A nanobody against a winged helix protein, one mutation step at a time

Near the end of one helix of the target, an asparagine offers hydrogen-bonding groups from both its side chain and its backbone. Around it lie a short loop, a strand, a second helix and a loop near the amino terminus. This site belongs to a winged helix DNA-binding domain-containing protein from Actinomycetes, and the binder is a nanobody (VHH) of 116 residues. All structures and binding changes described here are computational predictions, not experimental observations.

Target sequence: MSEHPTNGLNDVVHQRHRLGILTIAAESERVEFSYLREALDLTGGNLSRHITVLNEAGLLDIEKGYEGRRPRTWVSITETGRTALATEIAALRALVARHEPKQQPASS

Starting nanobody: QLQLVESGGGLVQAGGSLRLSCTASGSANVLGWFRQGPGKEREFVAVIIIKNGTTYYVDSVKGRFTISRDNAKNTLYLQMNSLKSEDTAVYYCAAHTAGYNGYKYWGKGTRVTVSS

Here is the predicted structure of the unmutated complex.
Amino acid sequence: MSEHPTNGLNDVVHQRHRLGILTIAAESERVEFSYLREALDLTGGNLSRHITVLNEAGLLDIEKGYEGRRPRTWVSITETGRTALATEIAALRALVARHEPKQQPASS
Amino acid sequence: QLQLVESGGGLVQAGGSLRLSCTASGSANVLGWFRQGPGKEREFVAVIIIKNGTTYYVDSVKGRFTISRDNAKNTLYLQMNSLKSEDTAVYYCAAHTAGYNGYKYWGKGTRVTVSS
């Protein structure tokens, strides 16, 4: 390992709410805006801002449409978004591995 | 309207190197390279987020390909080293702009053939 694991973290993805959005979006073909808002406990404005950051970076697509006569907004992770998420997870996994406690309990 | 023009494709032996260029006529939020091999779906290869310079690569090219750009010339590059036969494809330059989903603007492509 020739470089520190935090070099794999990226400010677009390495933000608590944007990481949450990407992980949820990766679990399905698409996810509705209201579901994300509730799951992440965000205001609509704050969630919209984060989705815009991800969309402008090409990591998330935004689809608008209707369910009956009700307007609906969905987001979906892009192929680039899946790669960005995988890069983030790999960096976090490496960081965790460097700081894992040894298998011997210290205080029992 | 954003125009993208690729160049630099060609025939190269496995293990060799090639540098692709893409000149853009305007600004974009993300510039990138995509490729479509024979009988395959188009796949992303590498992208650069213009605002902060962050890059992402598909796993199969990490460590071999480098995306970069020259702001003064508004030109995107893809340096391809250690080429393999599976890198054979038409390579496309693409641009993502604010307010659109996906990559709206595409070049016509440049062909890369890797032979053994």
């Amino acid at each position: 390992m020739s470089e520190h694991p935090t070099n794999g973290l990226n400010d677009v993805v390495h933000q608590r709410h944007r990481l949450g959005i990407l992980t949820i979006a990766a679990e399905s073909e698409r996810v509705e805006f209201s579901y994300l808002r509730e799951a992440l406990d965000l205001t609509g404005g704050n969630l919209s801002r984060h989705i815009t950051v991800l969309n402008e970076a090409g990591l998330l697509d935004i689809e608008k449409g209707y369910e009956g006569r009700r307007p609906r907004t969905w987001v979906s992770i892009t192929e680039t978004g899946r790669t960005a998420l995988a890069t983030e997870i790999a960096a976090l996994r490496a960081l965790v591995a460097r700081h894992e406690p040894k298998q011997q309990p210290a205080s029992s | 309207q954003l125009q993208l023009v690729e160049s630099g494709g060609g025939l190269v032996q496995a293990g060799g190197s090639l540098r692709l260029s893409c000149t853009a006529s305007g600004s974009a939020n993300v510039l990138g390279w995509f490729r479509q091999g024979p009988g395959k779906e188009r796949e992303f290869v590498a992208v650069i987020i213009i605002k902060n310079g962050t890059t992402y690569y598909v796993d199969s090219v990490k460590g071999r390909f480098t995306i970069s750009r020259d702001n003064a010339k508004n030109t995107l590059y893809l340096q391809m080293n250690s080429l393999k036969s599976e890198d054979t494809a038409v390579y496309y330059c693409a641009a993502h702009t604010a307010g659109y989903n996906g990559y709206k603007y595409w070049g016509k492509g440049t062909r890369v053939t890797v032979s053994s």

Residues are numbered sequentially along each chain, not by an antibody scheme. At the start, binder His96 and Asn101 hydrogen-bond to that asparagine, target Asn55. Binder Val30 and Ile49 rest against target Ala57, binder Phe44 lies on the second helix at target Glu79 and Thr83, and binder Thr54 and Tyr56 reach target Asn10. Each step mutates the best design so far, called the parent, and is judged against it.

Step 1 mutates Val30 to Tyr, which is predicted to make the nanobody bind far worse. The valine sits against target Ala57, a close match of two small nonpolar side chains. With tyrosine, the complex cannot be modelled reliably, so there are no new contacts to inspect. A reasonable inference is that the ring is too large for this spot.

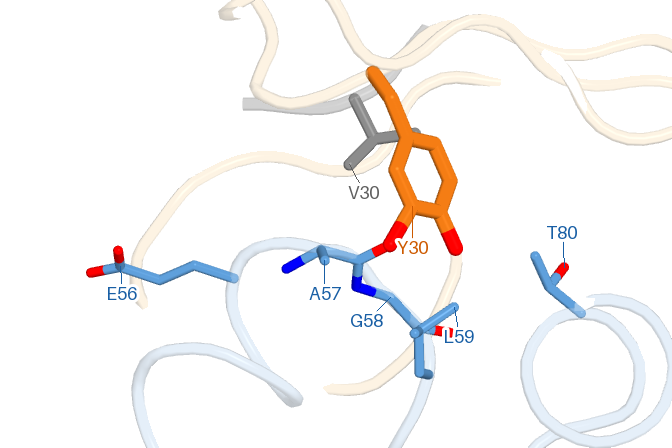
Val30 to Tyr near target Glu56, Ala57 and Gly58, with the old side chain in gray, the new one in orange and target residues in blue. Throughout, dashed lines are the polar contacts of just the one model drawn; the text counts only contacts that most of the models share.

If the parent is given both Val47 to Ile and Tyr56 to Thr, as in step 2, it is expected to bind worse. Binder Val47 only grazes target Thr80, while Tyr56 hydrogen-bonds to target Asn10 and leans on target Ala84. The double mutant has no dependable placement on the target, and the loss cannot be assigned to either mutation alone.

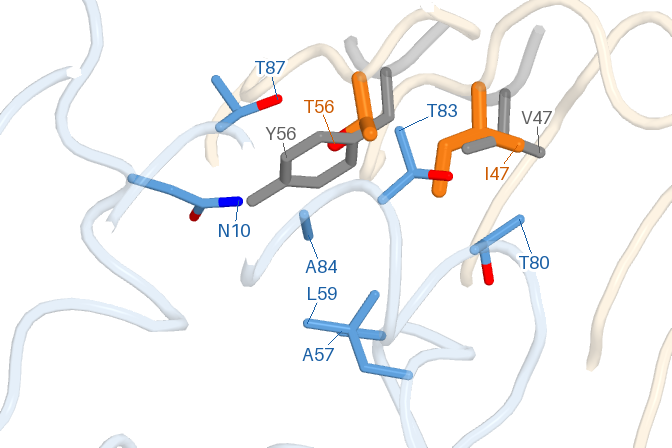
Val47 to Ile and Tyr56 to Thr, with target Asn10, Thr80, Thr83 and Ala84.

In step 3, the calculations indicate that Tyr100 to Gln strongly favors complex formation. The tyrosine hardly reaches target Asn55, whereas the glutamine hydrogen-bonds to it through its own backbone, as does the neighboring binder Gly99. Binder Ala98 also takes over from His96 in packing against target Glu56. Since the new bonds come from the main chain, removing the ring may let this loop settle against the helix. The variant becomes the parent.

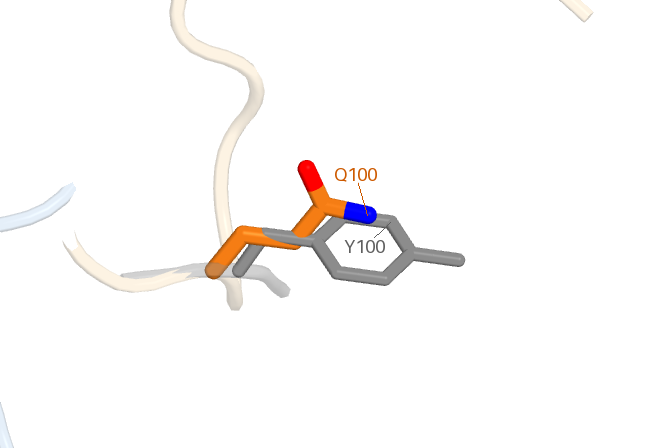
Tyr100 to Gln, with no target residue near enough to be drawn.

Step 4 is Tyr103 to Ile, and the predicted outcome is a large loss of affinity. The tyrosine only brushes target Thr80, and the isoleucine makes no lasting contact, yet the interface shifts widely. Binder Val30 leaves target Ala57, Phe44 stops packing against target Glu79, and His96 loses its bond to target Asn55. New contacts from binder Asn29, Val47 and Thr54 do not compensate. The tyrosine may support the shape of the binding surface, and it stays.

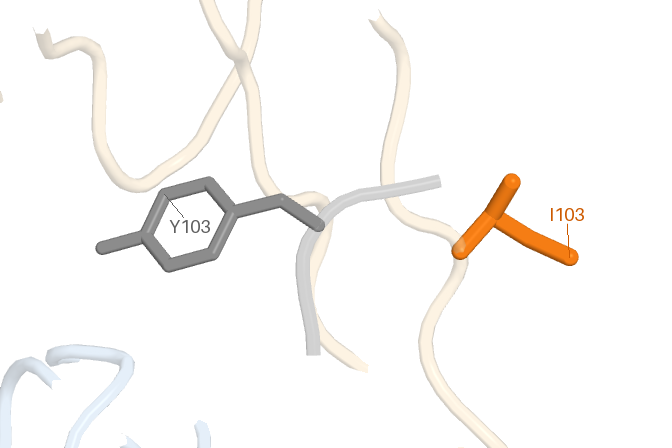
Tyr103 to Ile, with the old binder laid onto the new pose and no target residue within drawing range.

With Val30 to Asn applied in step 5, predicted binding is greatly reduced. The asparagine still touches target Ala57 and adds hydrogen bonds to the backbone of target Glu56 and Ala57. Binder Phe44 and His96 gain packing, while Gly99 loses its bond to target Asn55. Added hydrogen bonds need not bring a net gain: an amide must shed water to make them, and here that cost may go unrepaid.

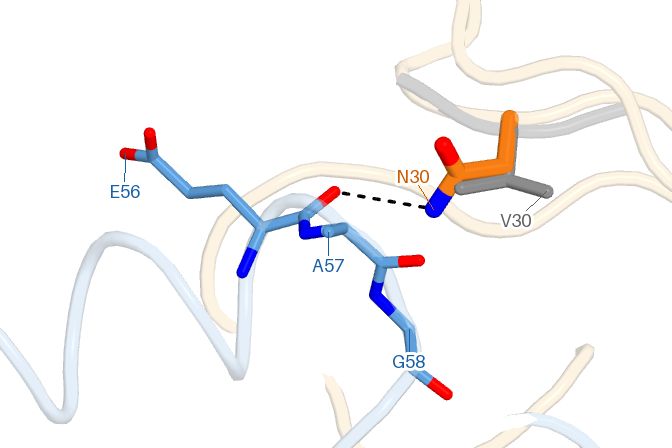
Val30 to Asn beside target Glu56, Ala57 and Gly58.

Step 6, Gly102 to Arg, makes the modelled nanobody bind far worse. In the parent, the glycine backbone hydrogen-bonds to Asp61 in the target's strand. Arginine might seem a natural partner for an aspartate, but the variant finds no convincing binding position. Glycine permits backbone angles that other residues resist, and the loop may need that freedom or simply lack room.

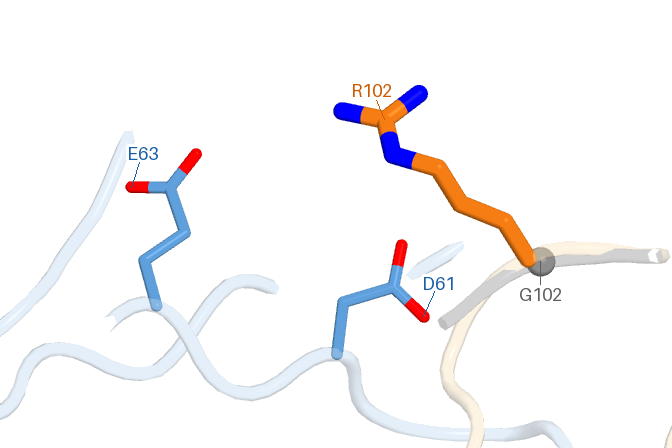
Gly102 to Arg, laid onto the earlier design's pose, with target Asp61 and Glu63.

Given Tyr56 to Phe together with His96 to Asn in step 7, the nanobody is expected to bind much more weakly. In this parent, Tyr56 bonds to target Asn10 and lies across target Thr83, Ala84 and Thr87, while His96 bonds to the backbone of target Asn55 and covers target Gly58. Phenylalanine lacks the hydroxyl and asparagine is shorter than histidine, so both bonds are at risk. No reliable complex emerges, and the two effects cannot be separated.

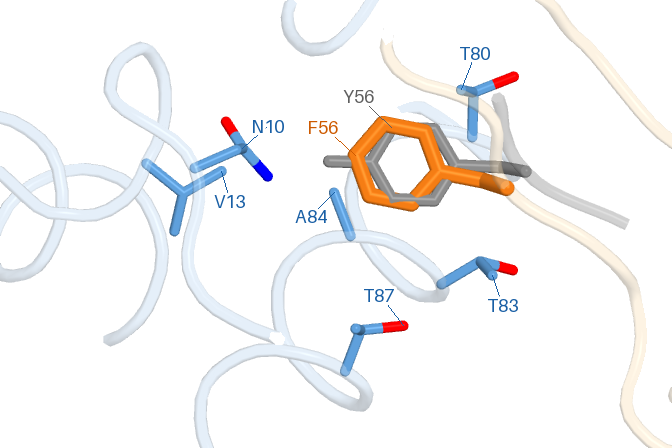
Tyr56 to Phe, with target Asn10, Thr83, Ala84 and Thr87.

The calculations for step 8 indicate that Tyr56 to Arg strongly disfavors complex formation. The tyrosine bridges target Asn10 and the second helix, whereas the arginine variant cannot be placed with confidence. That helix presents small, uncharged side chains here, which probably make a poor seat for a long, positively charged one.

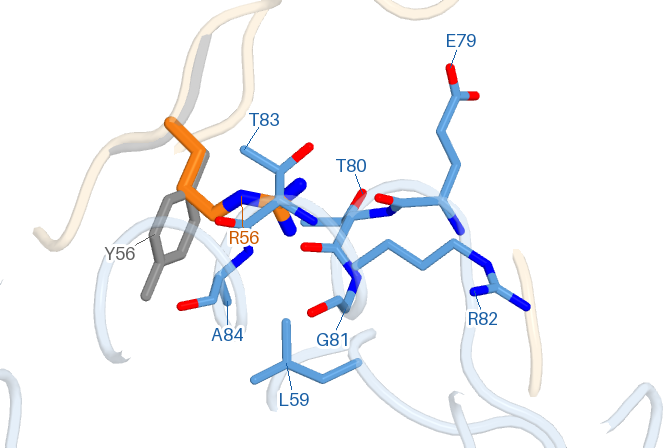
Tyr56 to Arg, laid onto the earlier design's pose, with target Leu59 and the stretch from Glu79 to Ala84.

For step 9, His96 to Gln, the prediction is a large drop in affinity. The histidine both bonds to the backbone of target Asn55 and rests on target Gly58, and without it the modelled arrangement becomes uncertain. Glutamine can also form hydrogen bonds, but a flat, rigid ring may be better suited to lying over the backbone that a glycine leaves exposed.

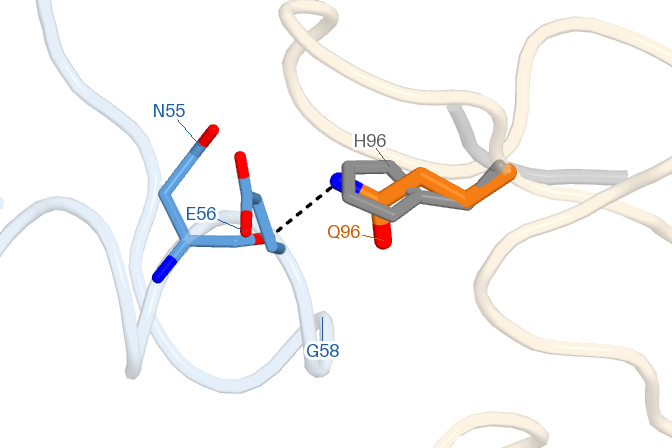
His96 to Gln beside target Asn55, Glu56 and Gly58.

With Asn29 to Ser and Tyr56 to Val applied in step 10, predicted binding is enhanced. Where the asparagine scarcely meets target Glu56, the serine packs against it and bonds to its backbone. The valine gives up target Asn10 and Thr87 but keeps Thr83 and Ala84, a patch that suits a compact nonpolar group. Elsewhere, binder Phe44 and Val47 close onto target Thr80, and binder Lys51 forms a salt bridge with target Glu56. Neither mutation can be credited alone, although the tyrosine's hydrogen bond is evidently dispensable in this combination. Both pass into the new parent.

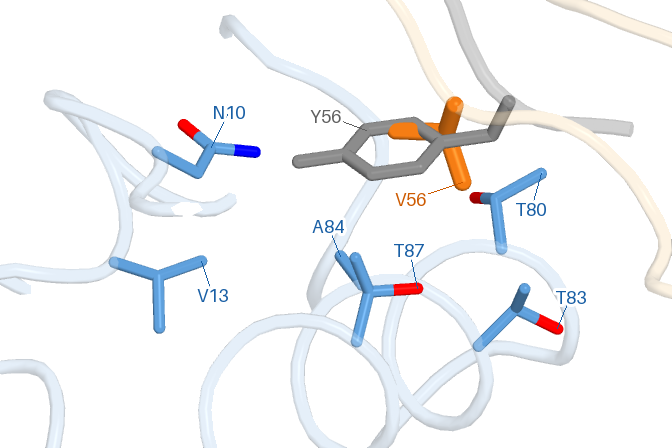
Tyr56 to Val, with target Asn10, Thr80, Thr83, Ala84 and Thr87.

Step 11 mutates Ser29 to Lys, which is predicted to make binding far worse. The serine fits closely against target Glu56 and its backbone, while the lysine variant yields no trustworthy complex. Despite the nearby negative charge, the position seems to call for a short hydrogen-bonding group, and lysine carries its amine much farther out.

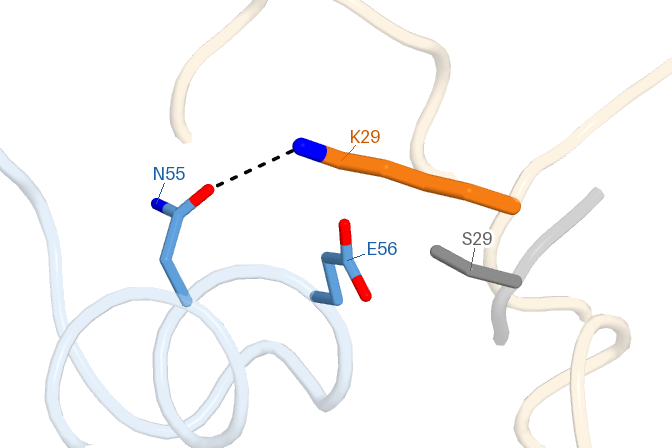
Ser29 to Lys beside target Asn55 and Glu56.

If the parent receives Asn52 to Ser, as in step 12, it is expected to bind about as well as before. The asparagine skims target Asp11 and Val12, and the serine skims only Val12. One small polar residue replaces another at the rim of the interface, where apparently little is at stake. The parent keeps Asn52.

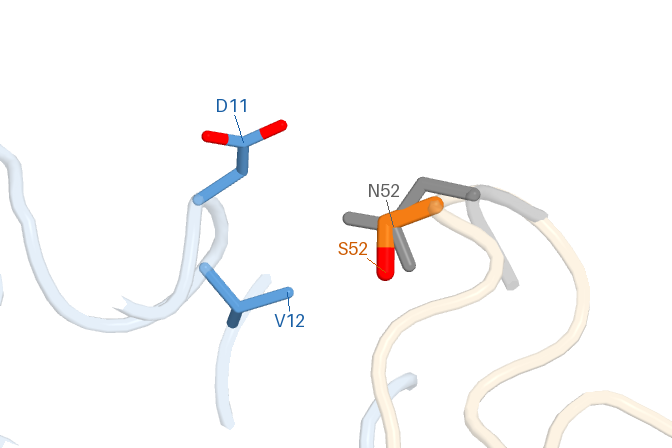
Asn52 to Ser near target Asp11 and Val12.

In step 13, Thr54 to Val is calculated to be roughly neutral toward complex formation. Both side chains rest against target Asn10. Valine has nearly the shape of threonine, with a methyl in place of the hydroxyl, so the comparison suggests that the hydroxyl contributes little. The mutation is not carried forward.

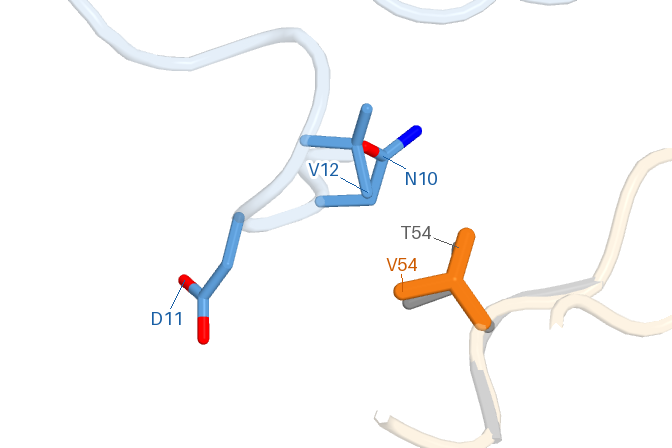
Thr54 to Val beside target Asn10, Asp11 and Val12.

Step 14 is Asn52 to Leu, with a large loss of affinity as the predicted outcome. Leucine turns the asparagine's glancing approach to target Asp11 and Val12 into real packing, so the contacts do not explain the result. One possibility is that a nonpolar group pressed against the aspartate deprives its charge of water.

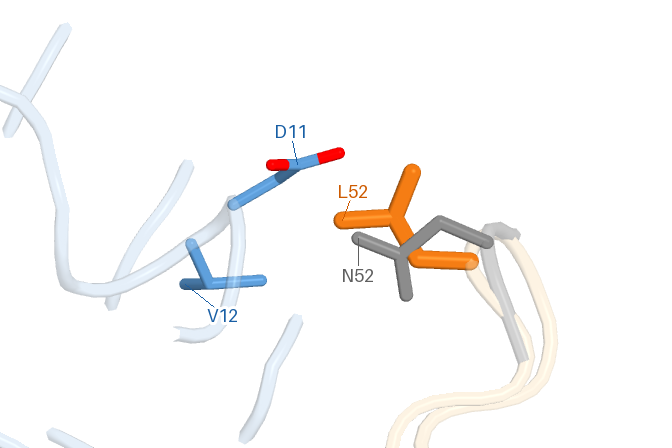
Asn52 to Leu near target Asp11 and Val12.

With Gln100 to Phe in step 15, computed binding is sharply reduced. The parent's backbone bonds to target Asn55 at this position, but the variant has no well-defined binding mode. Phenylalanine and the original tyrosine both fare far worse than glutamine, which supports the idea that an aromatic ring hinders the seating of this loop.

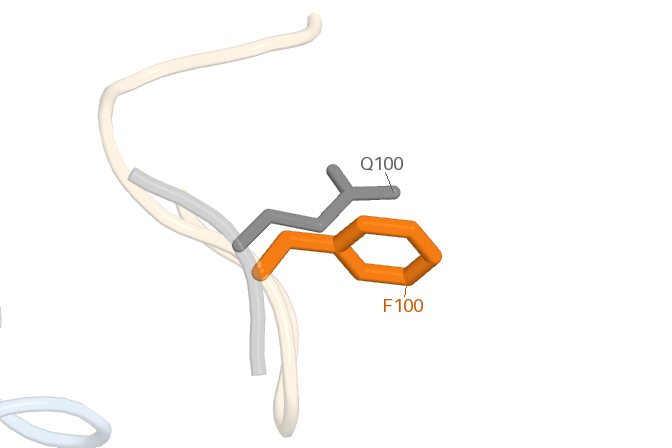
Gln100 to Phe, with no target residue close enough to appear.

Step 16, Thr54 to Glu, makes the nanobody bind better in the model. The glutamate keeps the threonine's contact with target Asn10 and extends to target Asp11, packing against it and hydrogen-bonding to its backbone. This brings two negative charges close together, ordinarily a penalty. A carboxylate is a good acceptor for a backbone amide, however, and the added contact appears to outweigh the repulsion. Glu54 joins the parent.

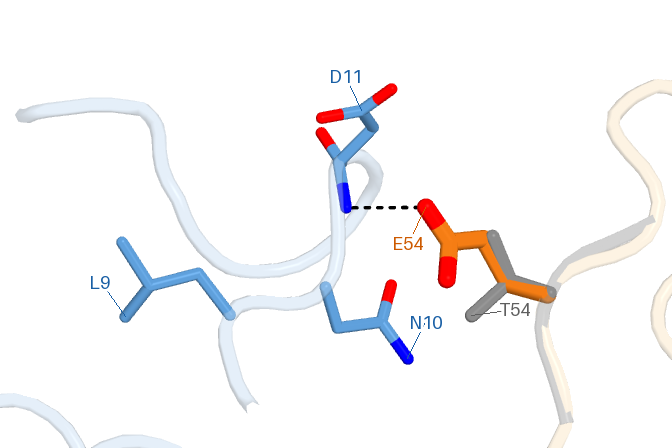
Thr54 to Glu beside target Leu9, Asn10 and Asp11.

Given Val30 to Gln in step 17, the nanobody is expected to bind far worse. The valine's fit against target Ala57 gives way to a complex too uncertain to interpret. Tyrosine, asparagine and glutamine all lose heavily here, which suggests that the alanine needs a partner that is both small and nonpolar.

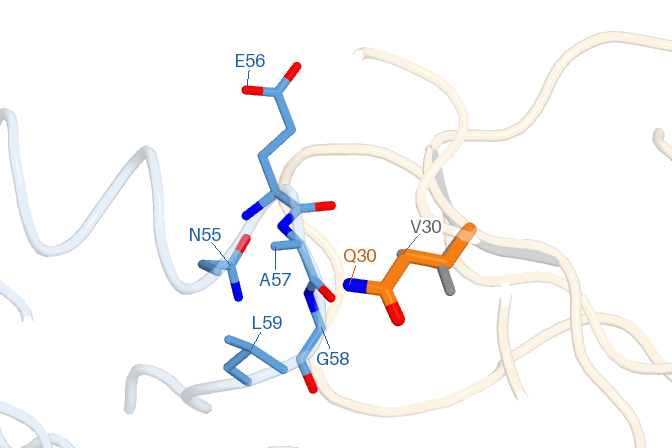
Val30 to Gln, laid onto the earlier design's pose, with target Asn55 through Leu59.

For step 18, the calculations indicate that Asn101 to Tyr strongly disfavors the complex. The asparagine lies against target Asp61 and bonds to the backbone of target Ile62, whereas the tyrosine variant has no credible docked structure. A short amide pairs well with the edge of a strand, and a bulky ring probably cannot reproduce that geometry. Asn101 stays.

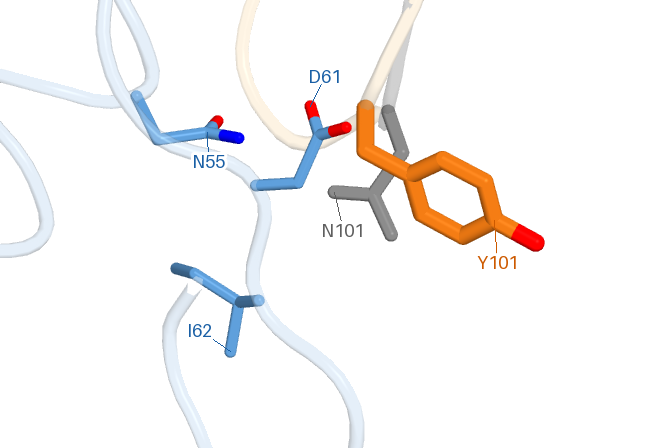
Asn101 to Tyr, laid onto the earlier design's pose, with target Asn55, Asp61 and Ile62.

The best design overall is the one from step 16. It carries Asn29 to Ser, Thr54 to Glu, Tyr56 to Val and Tyr100 to Gln. Its interface is modelled with confidence, and it is predicted to bind far better than the start.

Final nanobody: QLQLVESGGGLVQAGGSLRLSCTASGSASVLGWFRQGPGKEREFVAVIIIKNGETVYVDSVKGRFTISRDNAKNTLYLQMNSLKSEDTAVYYCAAHTAGQNGYKYWGKGTRVTVSS

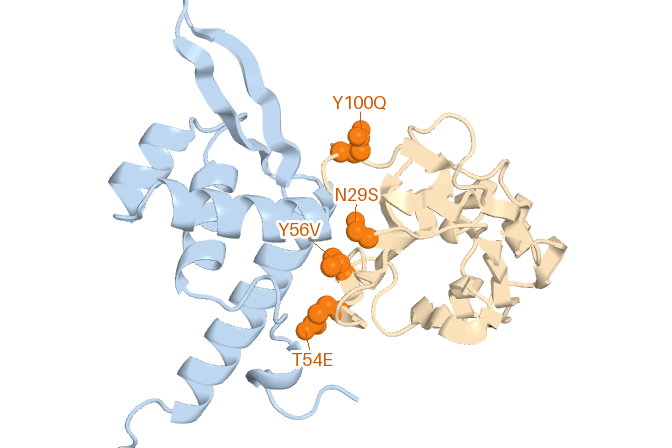
The whole final complex, with the target in pale blue, the binder in pale orange and the side chains that differ from the start as orange spheres.

The predictions favor a binder that fits closely around the helix end from target Asn55 to Gly58. On the binder, this means a small nonpolar Val30 beside Ile49, a short hydrogen-bonding Ser29, the ring of His96, and a glutamine at position 100, with the backbone of residues 99 and 100 reaching target Asn55. The short amide of binder Asn101 holds the adjoining strand, and Gly102 and Tyr103 are best retained, perhaps for the shape they give the loop.

The second helix, around target Thr80, Thr83 and Ala84, is met by nonpolar binder Phe44, Val47 and Val56, with binder Lys62 bonding to target Thr87. The gain from Val56 is established only together with Ser29. At target Asn10 and Asp11, the predictions favor a glutamate at binder position 54 that can reach the backbone, and a small polar residue at 52. They disfavor bulky or polar side chains at binder position 30, aromatic rings at 100 and 101, glutamine at 96, leucine at 52, and long positive side chains at 29, 56 and 102, even where an acidic target residue lies close by.